The target is a GCN5 family N-acetyltransferase from Gammaproteobacteria.

Target sequence: MNSSLEAGDSALTARDAKISDAPQILTFIQALAEYEKEPMAVTATVADIEAALFAPQATVTALIFEYNSASIGFAVYFQNFSTWLGRHGLFLEDLYIAPEYRRRGFGRAALRVLAQRAVNARCARFEWNVLNWNTPAIDLYEAVGAKPQSEWTGYRLDGAALRRFAAGE

Starting binder sequence: MTFEEKKAQVKRLFEDPEEREEYRRKAREAGYSDEIVEGQFEALADDEFMDDLVKVLKVRAKRDGVSFDEFMDNLSEDELLDAMEFL

Co-folded model of the target and the binder:
């Protein structure tokens, strides 16, 4: 049986998500997308979440953050790899704390839990992206010692352009 | 200024009853219930939370290119609420 991790804040606990959490995780994903000003961007279904997180070969992990037995937020992360370090890293895809639990130290506590997960998995680094206008998140990240990787630009090829290029068109 | 002196300056903001009421008003405008705000005030008594808040405010002052004192002199309630959002 997996145990919950405490992030050094005795009020917040974290646990691995279980398949019965998938509807709640989707609700949190939708709430995060609304915060990020993309309320129509989420096309994932509960079934997609179940398959991604809980299939036997799943490579994506979700945590549920709890306070006083309530689910107050979640995180989704996966391992990536650095060829220069020859080591895995932990990439944070989503971190969300419900608005009624913000400004109480739970954001930093949740980030600490994830950092502990990265260290325990022997990851060389812990990485994520943030929207450029999200100043309060950027402030937290810099306060914990994270540094922007501004010399790198992310590129994405998707949809019909990806399919055309793959087909030689 | 030392970190502890900065921390004391931030704590004084939340000791002023007028500042606390302005914080409540702004939080209500942002959609937070009075119960949520009281939970936020309880967090201010936590030493680790105050350390984190001071660190975030230092990050902002540095980004603005001003001293911590100068930053705090000009800090509005809207900016304070924004800075605390993800703590």
């Amino acid at each position: 049986m997996n145990s919950s991790l405490e992030a050094g804040d005795s009020a917040l606990t974290a646990r691995d998500a279980k398949i019965s959490d998938a509807p709640q995780i989707l609700t949190f994903i939708q709430a995060l997308a609304e915060y990020e000003k993309e309320p129509m961007a989420v096309t994932a279904t509960v079934a997609d979440i179940e398959a991604a997180l809980f299939a036997p070969q799943a490579t994506v992990t979700a945590l549920i953050f709890e306070y006083n037995s309530a689910s107050i937020g979640f995180a989704v992360y996966f391992q990536n790899f650095s060829t220069w370090l020859g080591r895995h890293g932990l990439f944070l895809e989503d971190l969300y704390i419900a608005p009624e639990y913000r400004r109480r130290g739970f954001g930093r506590a949740a980030l600490r839990v994830l950092a502990q997960r990265a260290v325990n998995a022997r990851c060389a680094r812990f990485e994520w992206n943030v929207l450029n206008w999200n100043t309060p998140a950027i402030d937290l990240y810099e306060a914990v010692g994270a540094k922007p990787q501004s010399e790198w630009t992310g590129y994405r090829l998707d949809g019909a352009a990806l399919r055309r290029f793959a087909a030689g068109e | 200024m030392t970190f502890e002196e900065k921390k004391a300056q931030v704590k004084r903001l939340f000791e002023d009853p007028e500042e606390r009421e302005e914080y409540r008003r702004k939080a209500r405008e942002a959609g937070y219930s009075d119960e949520i705000v009281e939970g936020q005030f309880e967090a201010l008594a936590d030493d680790e939370f105050m350390d984190d808040l001071v660190k975030v405010l230092k990050v902002r002052a540095k980004r603005d290119g001003v001293s911590f004192d100068e930053f705090m002199d000009n800090l509005s309630e809207d900016e304070l609420l924004d800075a605390m959002e993800f703590l």

Every structure and every verdict on binding below was computed, and none was measured.

The first design carried a single swap, Ala43 to Lys, in the binder's third helix. In the parent sequence, Ala43 rested its small side chain against the target's Arg104. For Ala43 to Lys, predicted binding to the target was lower. Lys43 still lay against Arg104, and the binder's Tyr32 picked up a hydrogen bond to the target's Arg103, but that did not rescue the design. A likely reason is charge: a lysine beside an arginine puts two positive groups close together. Ala43 stayed.

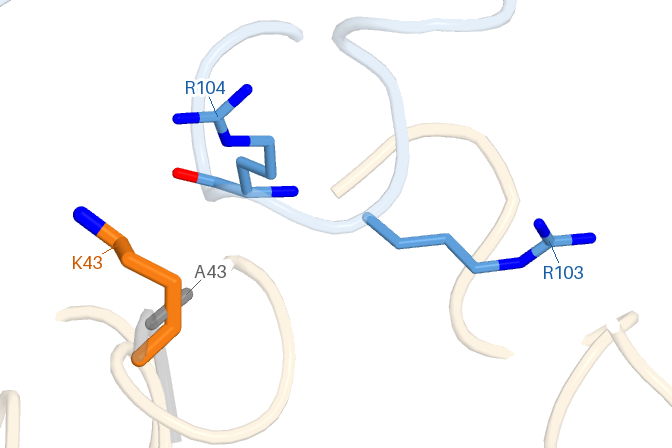
Close-up of Ala43 to Lys, with the old side chain in gray, the new one in orange and the target's Arg103 and Arg104 in blue. Throughout, dashed lines are the polar contacts of just the one model drawn; the description keeps to bonds found in a majority of the models.

The second design combined Tyr23 to Pro, in the second helix, with Ala43 to Arg, in the third. Tyr23 had made only slight contact with the target's Arg103, while Ala43 sat against Arg104. The paired change was predicted to hurt binding badly. The model did not settle on a trustworthy placement for either new residue, so there are no new contacts to interpret. Proline tends to disrupt helices, and Arg43 adds positive charge near the target's arginines; either could be to blame, and the pair cannot be separated. Neither swap was kept.

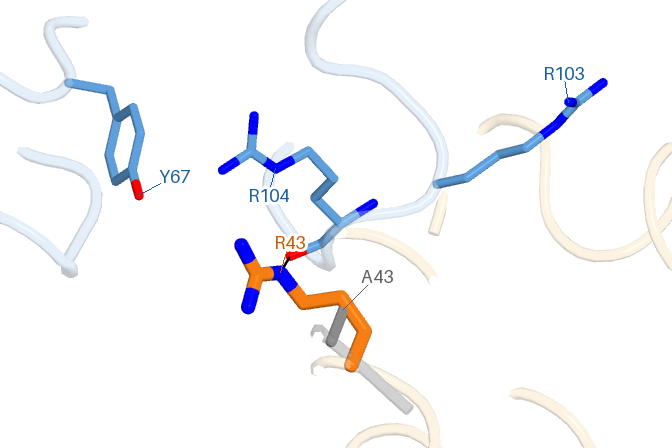
Close-up of Ala43 to Arg, with the target's Tyr67, Arg103 and Arg104.

The third design changed Asp52 to Gly in the fourth helix. Asp52 had packed against the target's Arg108 and formed a salt bridge with it. In the model, the Asp52 to Gly change seemed to help. Gly52 kept only a slight touch on Arg108, while the backbone of the binder's Glu48 gained a hydrogen bond to that same arginine. The contacts do not fully explain why giving up a salt bridge should pay off, though the new bond from Glu48 may have compensated in part. Gly52 was carried forward into the parent sequence.

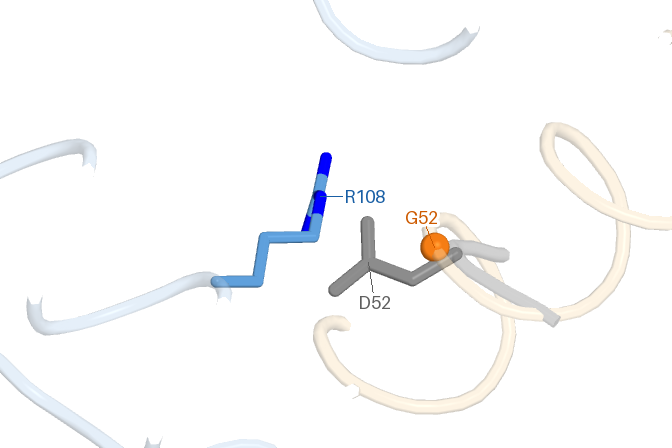
Close-up of Asp52 to Gly, with the target's Arg108.

The fourth design made three swaps: Gly39 to Phe in the third helix, Arg60 to Met in the fourth, and Leu87 to Phe in the tail at the binder's end. Gly39 had grazed the target's Arg104, Arg60 had packed on Asp139 and paired with its charge, and Leu87 had shared backbone hydrogen bonds with Arg103, Arg104 and Gly105. Together the three swaps were expected to weaken binding greatly. Phe39 packed on Arg104 and Phe106, and Phe87 packed on Gly105 and Arg108, with its backbone bonds shifted to Gly105, Phe106 and Gly107. Met60 barely met Asp139. Losing the opposite charge there probably cost something, but no single swap can be blamed. The parent sequence was unchanged.

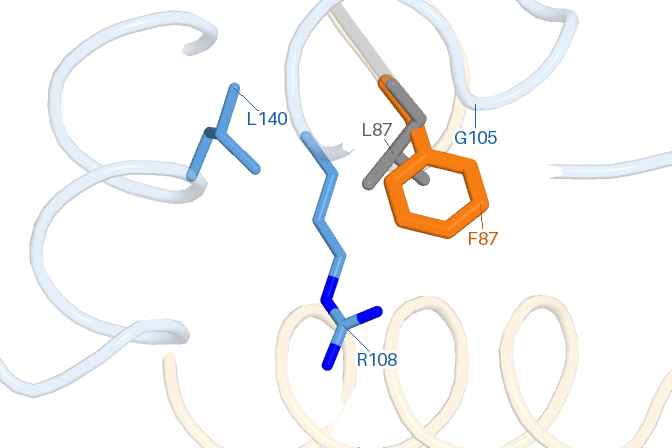
Close-up of Leu87 to Phe, with the target's Gly105, Arg108 and Leu140.

The fifth design changed Asp46 to Ser, in the loop ahead of the fourth helix. Asp46 had made only faint contact with the target's Ala7 and Gly8. For Asp46 to Ser, predicted binding to the target was steady. Ser46 still brushed Gly8, although the binder's nearby Glu48 lost its salt bridge with Arg108. A residue this loosely engaged probably has little to lose. The parent sequence kept Asp46.

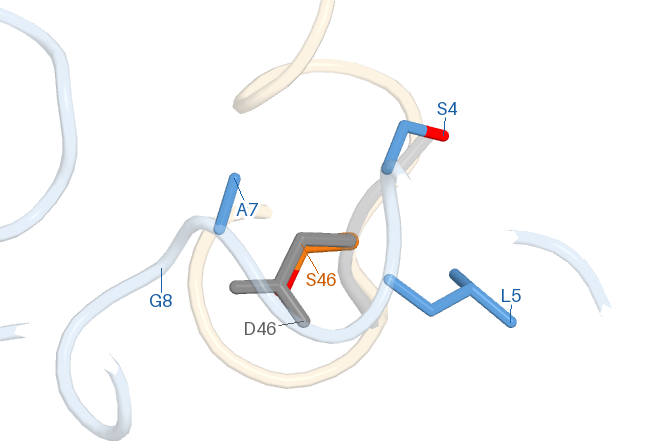
Close-up of Asp46 to Ser, with the target's Ser4, Leu5, Ala7 and Gly8.

The sixth design brought in three phenylalanines: Gln40 to Phe in the third helix, Leu81 to Phe in the sixth, and Leu87 to Phe in the tail. Gln40 had packed on the target's Arg103 and Arg104; Leu81 had packed on Arg103 and bonded to it through its backbone; Leu87 had its backbone bonds to Arg103, Arg104 and Gly105. The triple change was predicted to hurt binding. Phe81 and Phe87 kept those backbone bonds, and Phe87 also packed on Gly105 and Arg108, but Phe40 made weaker contact than the glutamine had. Elsewhere, the binder's Phe49 lost its packing on Arg103. The thinner contact at position 40 may have contributed, though the swaps were never separated. None was kept.

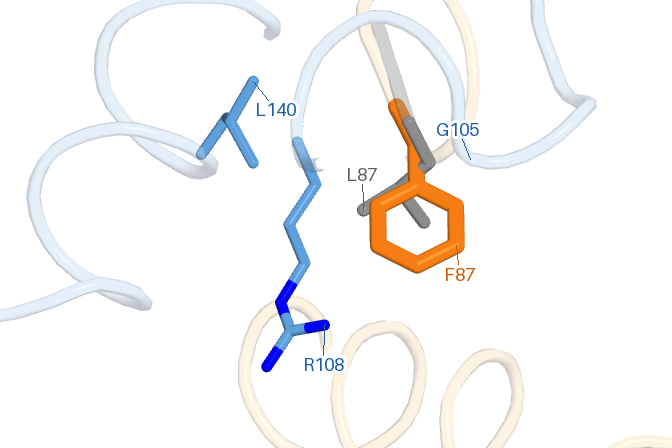
Close-up of Leu87 to Phe, with the target's Gly105, Arg108 and Leu140.

The seventh design changed Glu48 to Tyr and Lys55 to Phe, both in the fourth helix, and Phe86 to Leu in the tail. Glu48 had formed salt bridges with the target's Arg108 and Arg112 and a backbone hydrogen bond to Arg108. Lys55 had packed on Ala143 with its positive charge close to Arg108, and Phe86 had packed on Tyr35, Arg102, Pro136 and Ala137. By the model's estimate, the three changes seemed to hurt. Tyr48 packed on Gly8, Arg108, Ala109 and Arg112, Phe55 covered Arg108 and Ala143, and Leu86 lost Tyr35. Tyr48 could not replace the glutamate's negative charge beside two arginines, which may be part of the cost. The parent sequence stood.

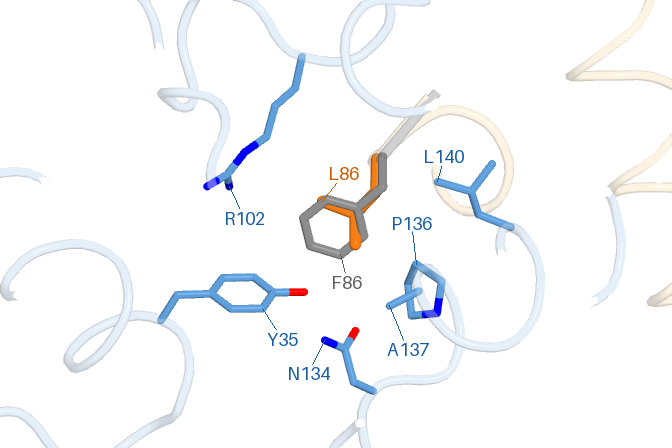
Close-up of Phe86 to Leu, with the target's Tyr35, Arg102, Asn134, Pro136, Ala137 and Leu140.

The eighth design changed only Val59 to Ala, in the fourth helix. Val59 had packed on the target's Glu142 and Ala143. Val59 to Ala was expected to weaken binding. Ala59 held no lasting contact with the target, and the backbone bonds from the binder's Glu48 to Arg108 and from Leu87 to Arg103 and Arg104 also disappeared. The simplest inference is that alanine was too small to fill the space. Val59 stayed.

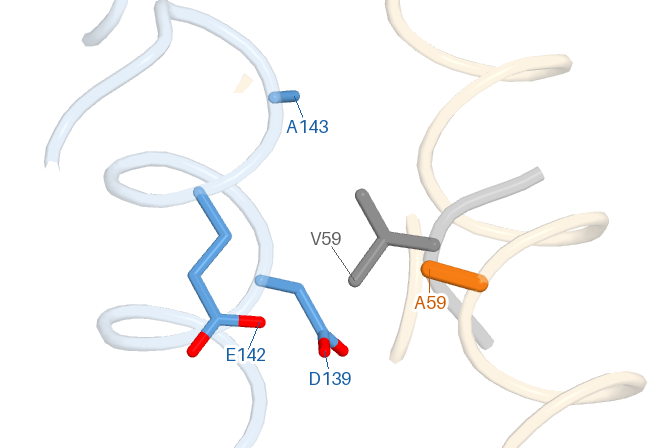
Close-up of Val59 to Ala, with the target's Asp139, Glu142 and Ala143.

The ninth design changed Phe49 to Ile, also in the fourth helix. Phe49 had lain across the target's Arg103, Arg104 and Gly105. For Phe49 to Ile, predicted binding to the target was lower. Ile49 touched only Gly105. The likely loss is the broad aromatic face that had covered both arginines. Phe49 remained in the parent sequence.

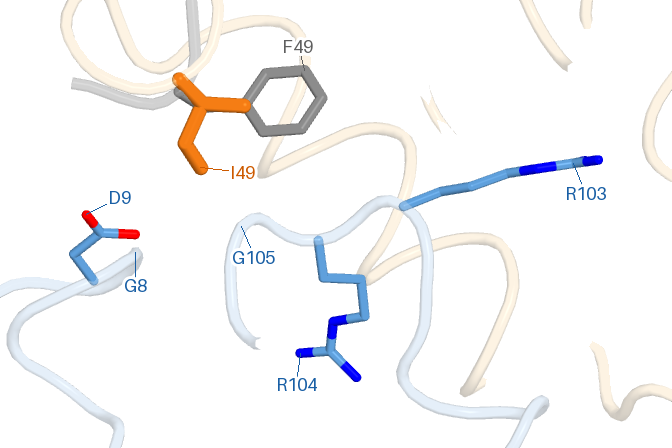
Close-up of Phe49 to Ile, with the target's Gly8, Asp9, Arg103, Arg104 and Gly105.

The tenth design joined Gln40 to Tyr in the third helix, Val59 to Trp in the fourth, and Leu87 to Ser in the tail. Gln40 had packed on the target's Arg103 and Arg104, Val59 on Glu142 and Ala143, and Leu87 had held its backbone bonds to Arg103, Arg104 and Gly105. The combined change was predicted to hurt binding severely. None of the new residues could be placed with confidence, so the contacts give no reason, and the damage cannot be assigned to one swap. All three were dropped.

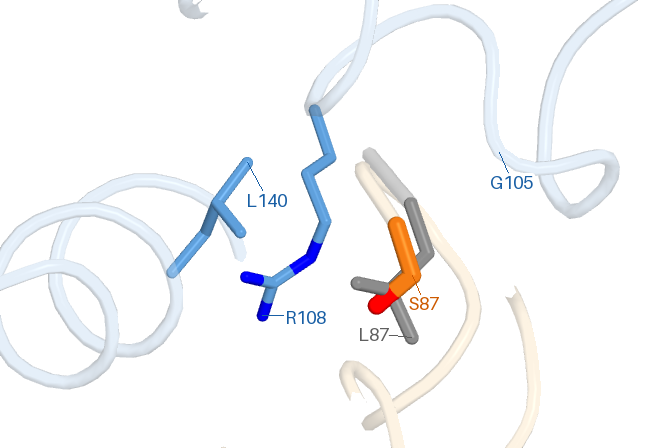
Close-up of Leu87 to Ser, with the target's Gly105, Arg108 and Leu140.

The eleventh design paired Tyr32 to Asp, in a loop, with Gly39 to Ala in the third helix. Tyr32 had lightly touched the target's Pro99 and Arg103, and Gly39 had grazed Arg104. Together, the two changes seemed to help, as modelled. Asp32 formed a salt bridge with Arg103, and Ala39 packed on Arg104. An acid facing an arginine is a sensible gain, but the swaps came together, so the credit is shared. Both were carried forward.

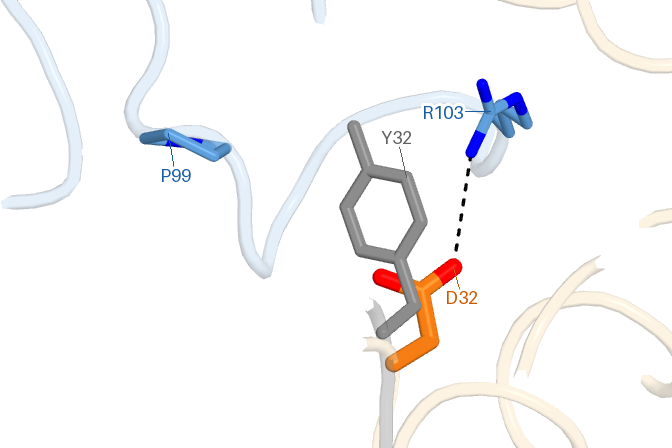
Close-up of Tyr32 to Asp, with the target's Pro99 and Arg103.

The twelfth design put Val59 to Ala into this updated parent sequence, where Val59 still packed on the target's Glu142 and Ala143. Val59 to Ala was expected to weaken binding here too. Ala59 again found no steady partner. The binder's Lys55 packed on Ala143 and the backbone of Glu85 bonded with Arg103, yet Glu48 lost its backbone bond to Arg108 and Leu87 its packing there. Lost side-chain bulk remains the likeliest reason. Val59 was retained.

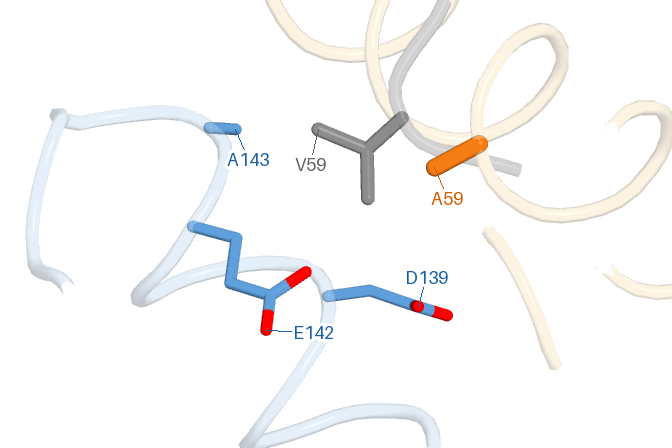
Close-up of Val59 to Ala, with the target's Asp139, Glu142 and Ala143.

The thirteenth design combined Ile36 to Ala in the third helix, Asp46 to Ser in the loop before the fourth, and Phe68 to His in the fifth. Ile36 had packed on the target's Glu100, Asp46 had made faint contact with Asp9 and Ser10, and Phe68 had not touched the target. For this trio, predicted binding to the target was much lower. Ala36 only skimmed Glu100 and Arg104, while Ser46 and His68 had no steady contact. These small changes do not account for so large a drop. The parent sequence was kept.

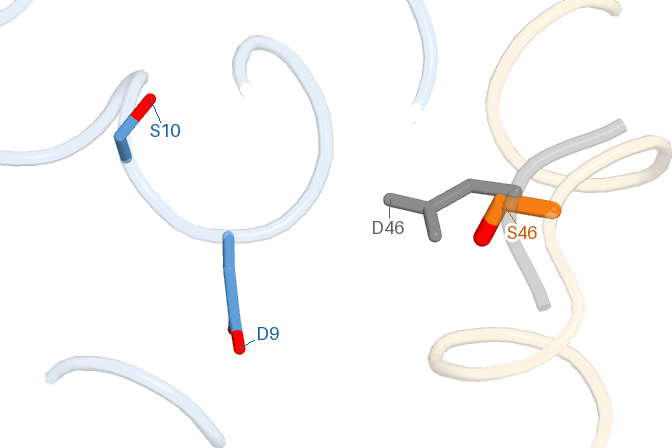
Close-up of Asp46 to Ser, with the target's Asp9 and Ser10.

The fourteenth design made Ala39 to Pro in the third helix, Met84 to Gln in the sixth, and Phe86 to Tyr in the tail. Ala39 had packed on the target's Arg104, Met84 on Arg103, and Phe86 on Tyr35, Arg102, Pro136 and Ala137. The triple change was predicted to hurt binding badly. Tyr86 gained hydrogen bonds to Tyr35 and Asn134, and Gln84 still packed on Arg103, but Pro39 lost its contact. A proline within a helix is a plausible culprit, though not an isolated one. None of the swaps was kept.

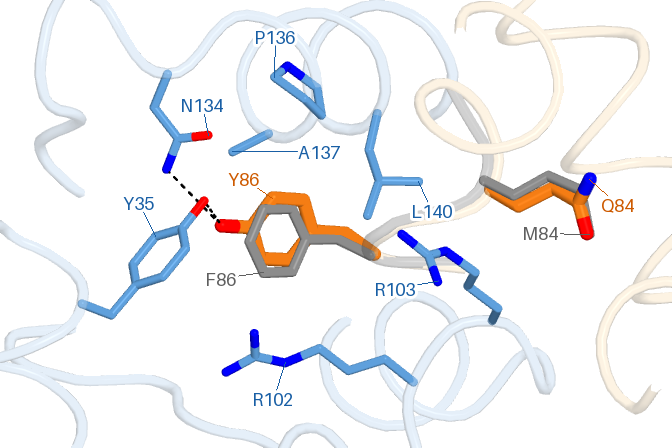
Close-up of Phe86 to Tyr and Met84 to Gln, with the target's Tyr35, Arg102, Arg103, Asn134, Pro136, Ala137 and Leu140.

The fifteenth design changed Lys55 to Gln in the fourth helix. Lys55 had placed its positive charge near the target's Arg108. The Lys55 to Gln change seemed to do nothing for predicted binding. Gln55 formed a hydrogen bond to Arg108, so neither that bond nor relief from the like charge appeared to matter much. The parent sequence kept Lys55.

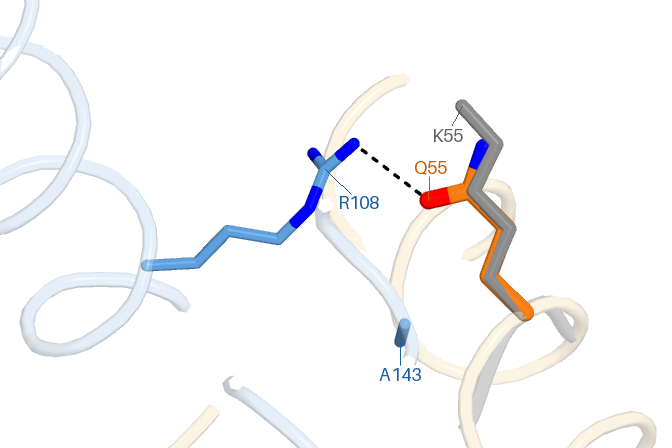
Close-up of Lys55 to Gln, with the target's Arg108 and Ala143.

The sixteenth design combined Arg28 to Lys in the second helix, Ile36 to Ala in the third, and Met50 to Leu in the fourth. Only Ile36 had touched the target, packing on Glu100. The three swaps were expected to improve binding. Ala36 barely reached Glu100, and Lys28 and Leu50 made no steady contact, but the binder's Asp51 gained a salt bridge with Arg108. That opposite-charge pairing may have helped; which swap mattered is unknown. All three were carried forward.

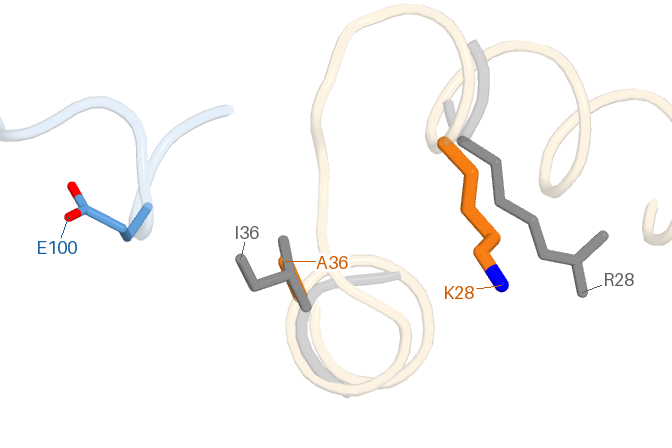
Close-up of Ile36 to Ala and Arg28 to Lys, with the target's Glu100.

The seventeenth design changed Leu87 to Ala in the tail. Leu87 had packed on the target's Arg108 and shared backbone bonds with Arg103, Arg104 and Gly105. For Leu87 to Ala, predicted binding to the target was lower. Ala87 kept only the bond with Gly105, and the salt bridges from the binder's Glu48 and Asp51 to Arg108 were lost. The smaller side chain probably anchored the tail less well. Leu87 stayed.

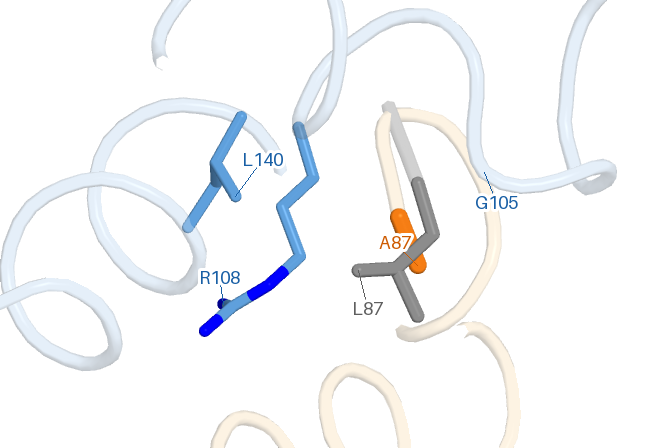
Close-up of Leu87 to Ala, with the target's Gly105, Arg108 and Leu140.

The best design was therefore the sixteenth, predicted to bind far better than the starting one. It carried Arg28 to Lys, Tyr32 to Asp, Gly39 to Ala, Ile36 to Ala, Met50 to Leu and Asp52 to Gly.

Final binder sequence: MTFEEKKAQVKRLFEDPEEREEYRRKAKEAGDSDEAVEAQFEALADDEFLDGLVKVLKVRAKRDGVSFDEFMDNLSEDELLDAMEFL

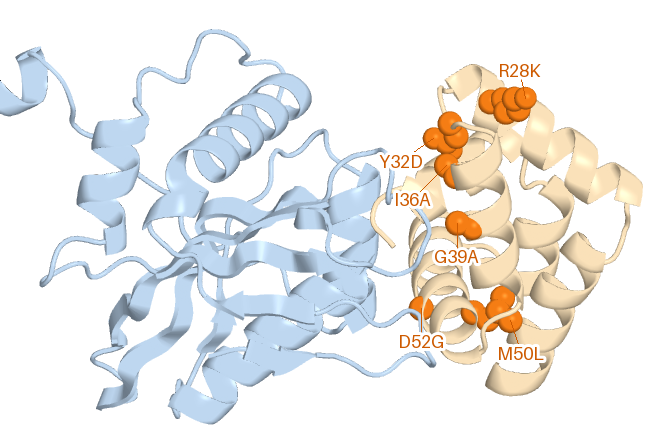
The whole final complex, with the target in pale blue, the binder in pale orange and the side chains that differ from the start shown as orange spheres.

This target offers a binder a strongly positive surface, built from Arg102, Arg103, Arg104, Arg108 and Arg112, beside an acidic patch at Asp139 and Glu142. The predictions favor acids facing the arginines: Glu48, Asp51, Glu85 and, with less certainty because it arrived with Ala39, Asp32. Not every such acid is worth keeping, since glycine was preferred to Asp52. Toward the acidic patch, Arg60 and Arg63 supply the matching charge, although Arg60 was tested only in a group and Arg63 never.

Between these charges, the predictions favor side chains that fill space. Phe49 should stay large and aromatic, Val59 should not be cut to alanine, and Leu87 should keep its bulk without becoming phenylalanine, a swap seen only in losing groups. Phe86 packs well against Tyr35, Pro136 and Ala137, and neither group that altered it did well. Position 43 should stay small and uncharged: lysine there lowered predicted binding, and arginine appeared in a much worse pair. Proline in the helices is best avoided, though it was never tried alone. Lys55 tolerated glutamine, while Ala36 appeared in both a better and a far worse group, so its own effect remains open.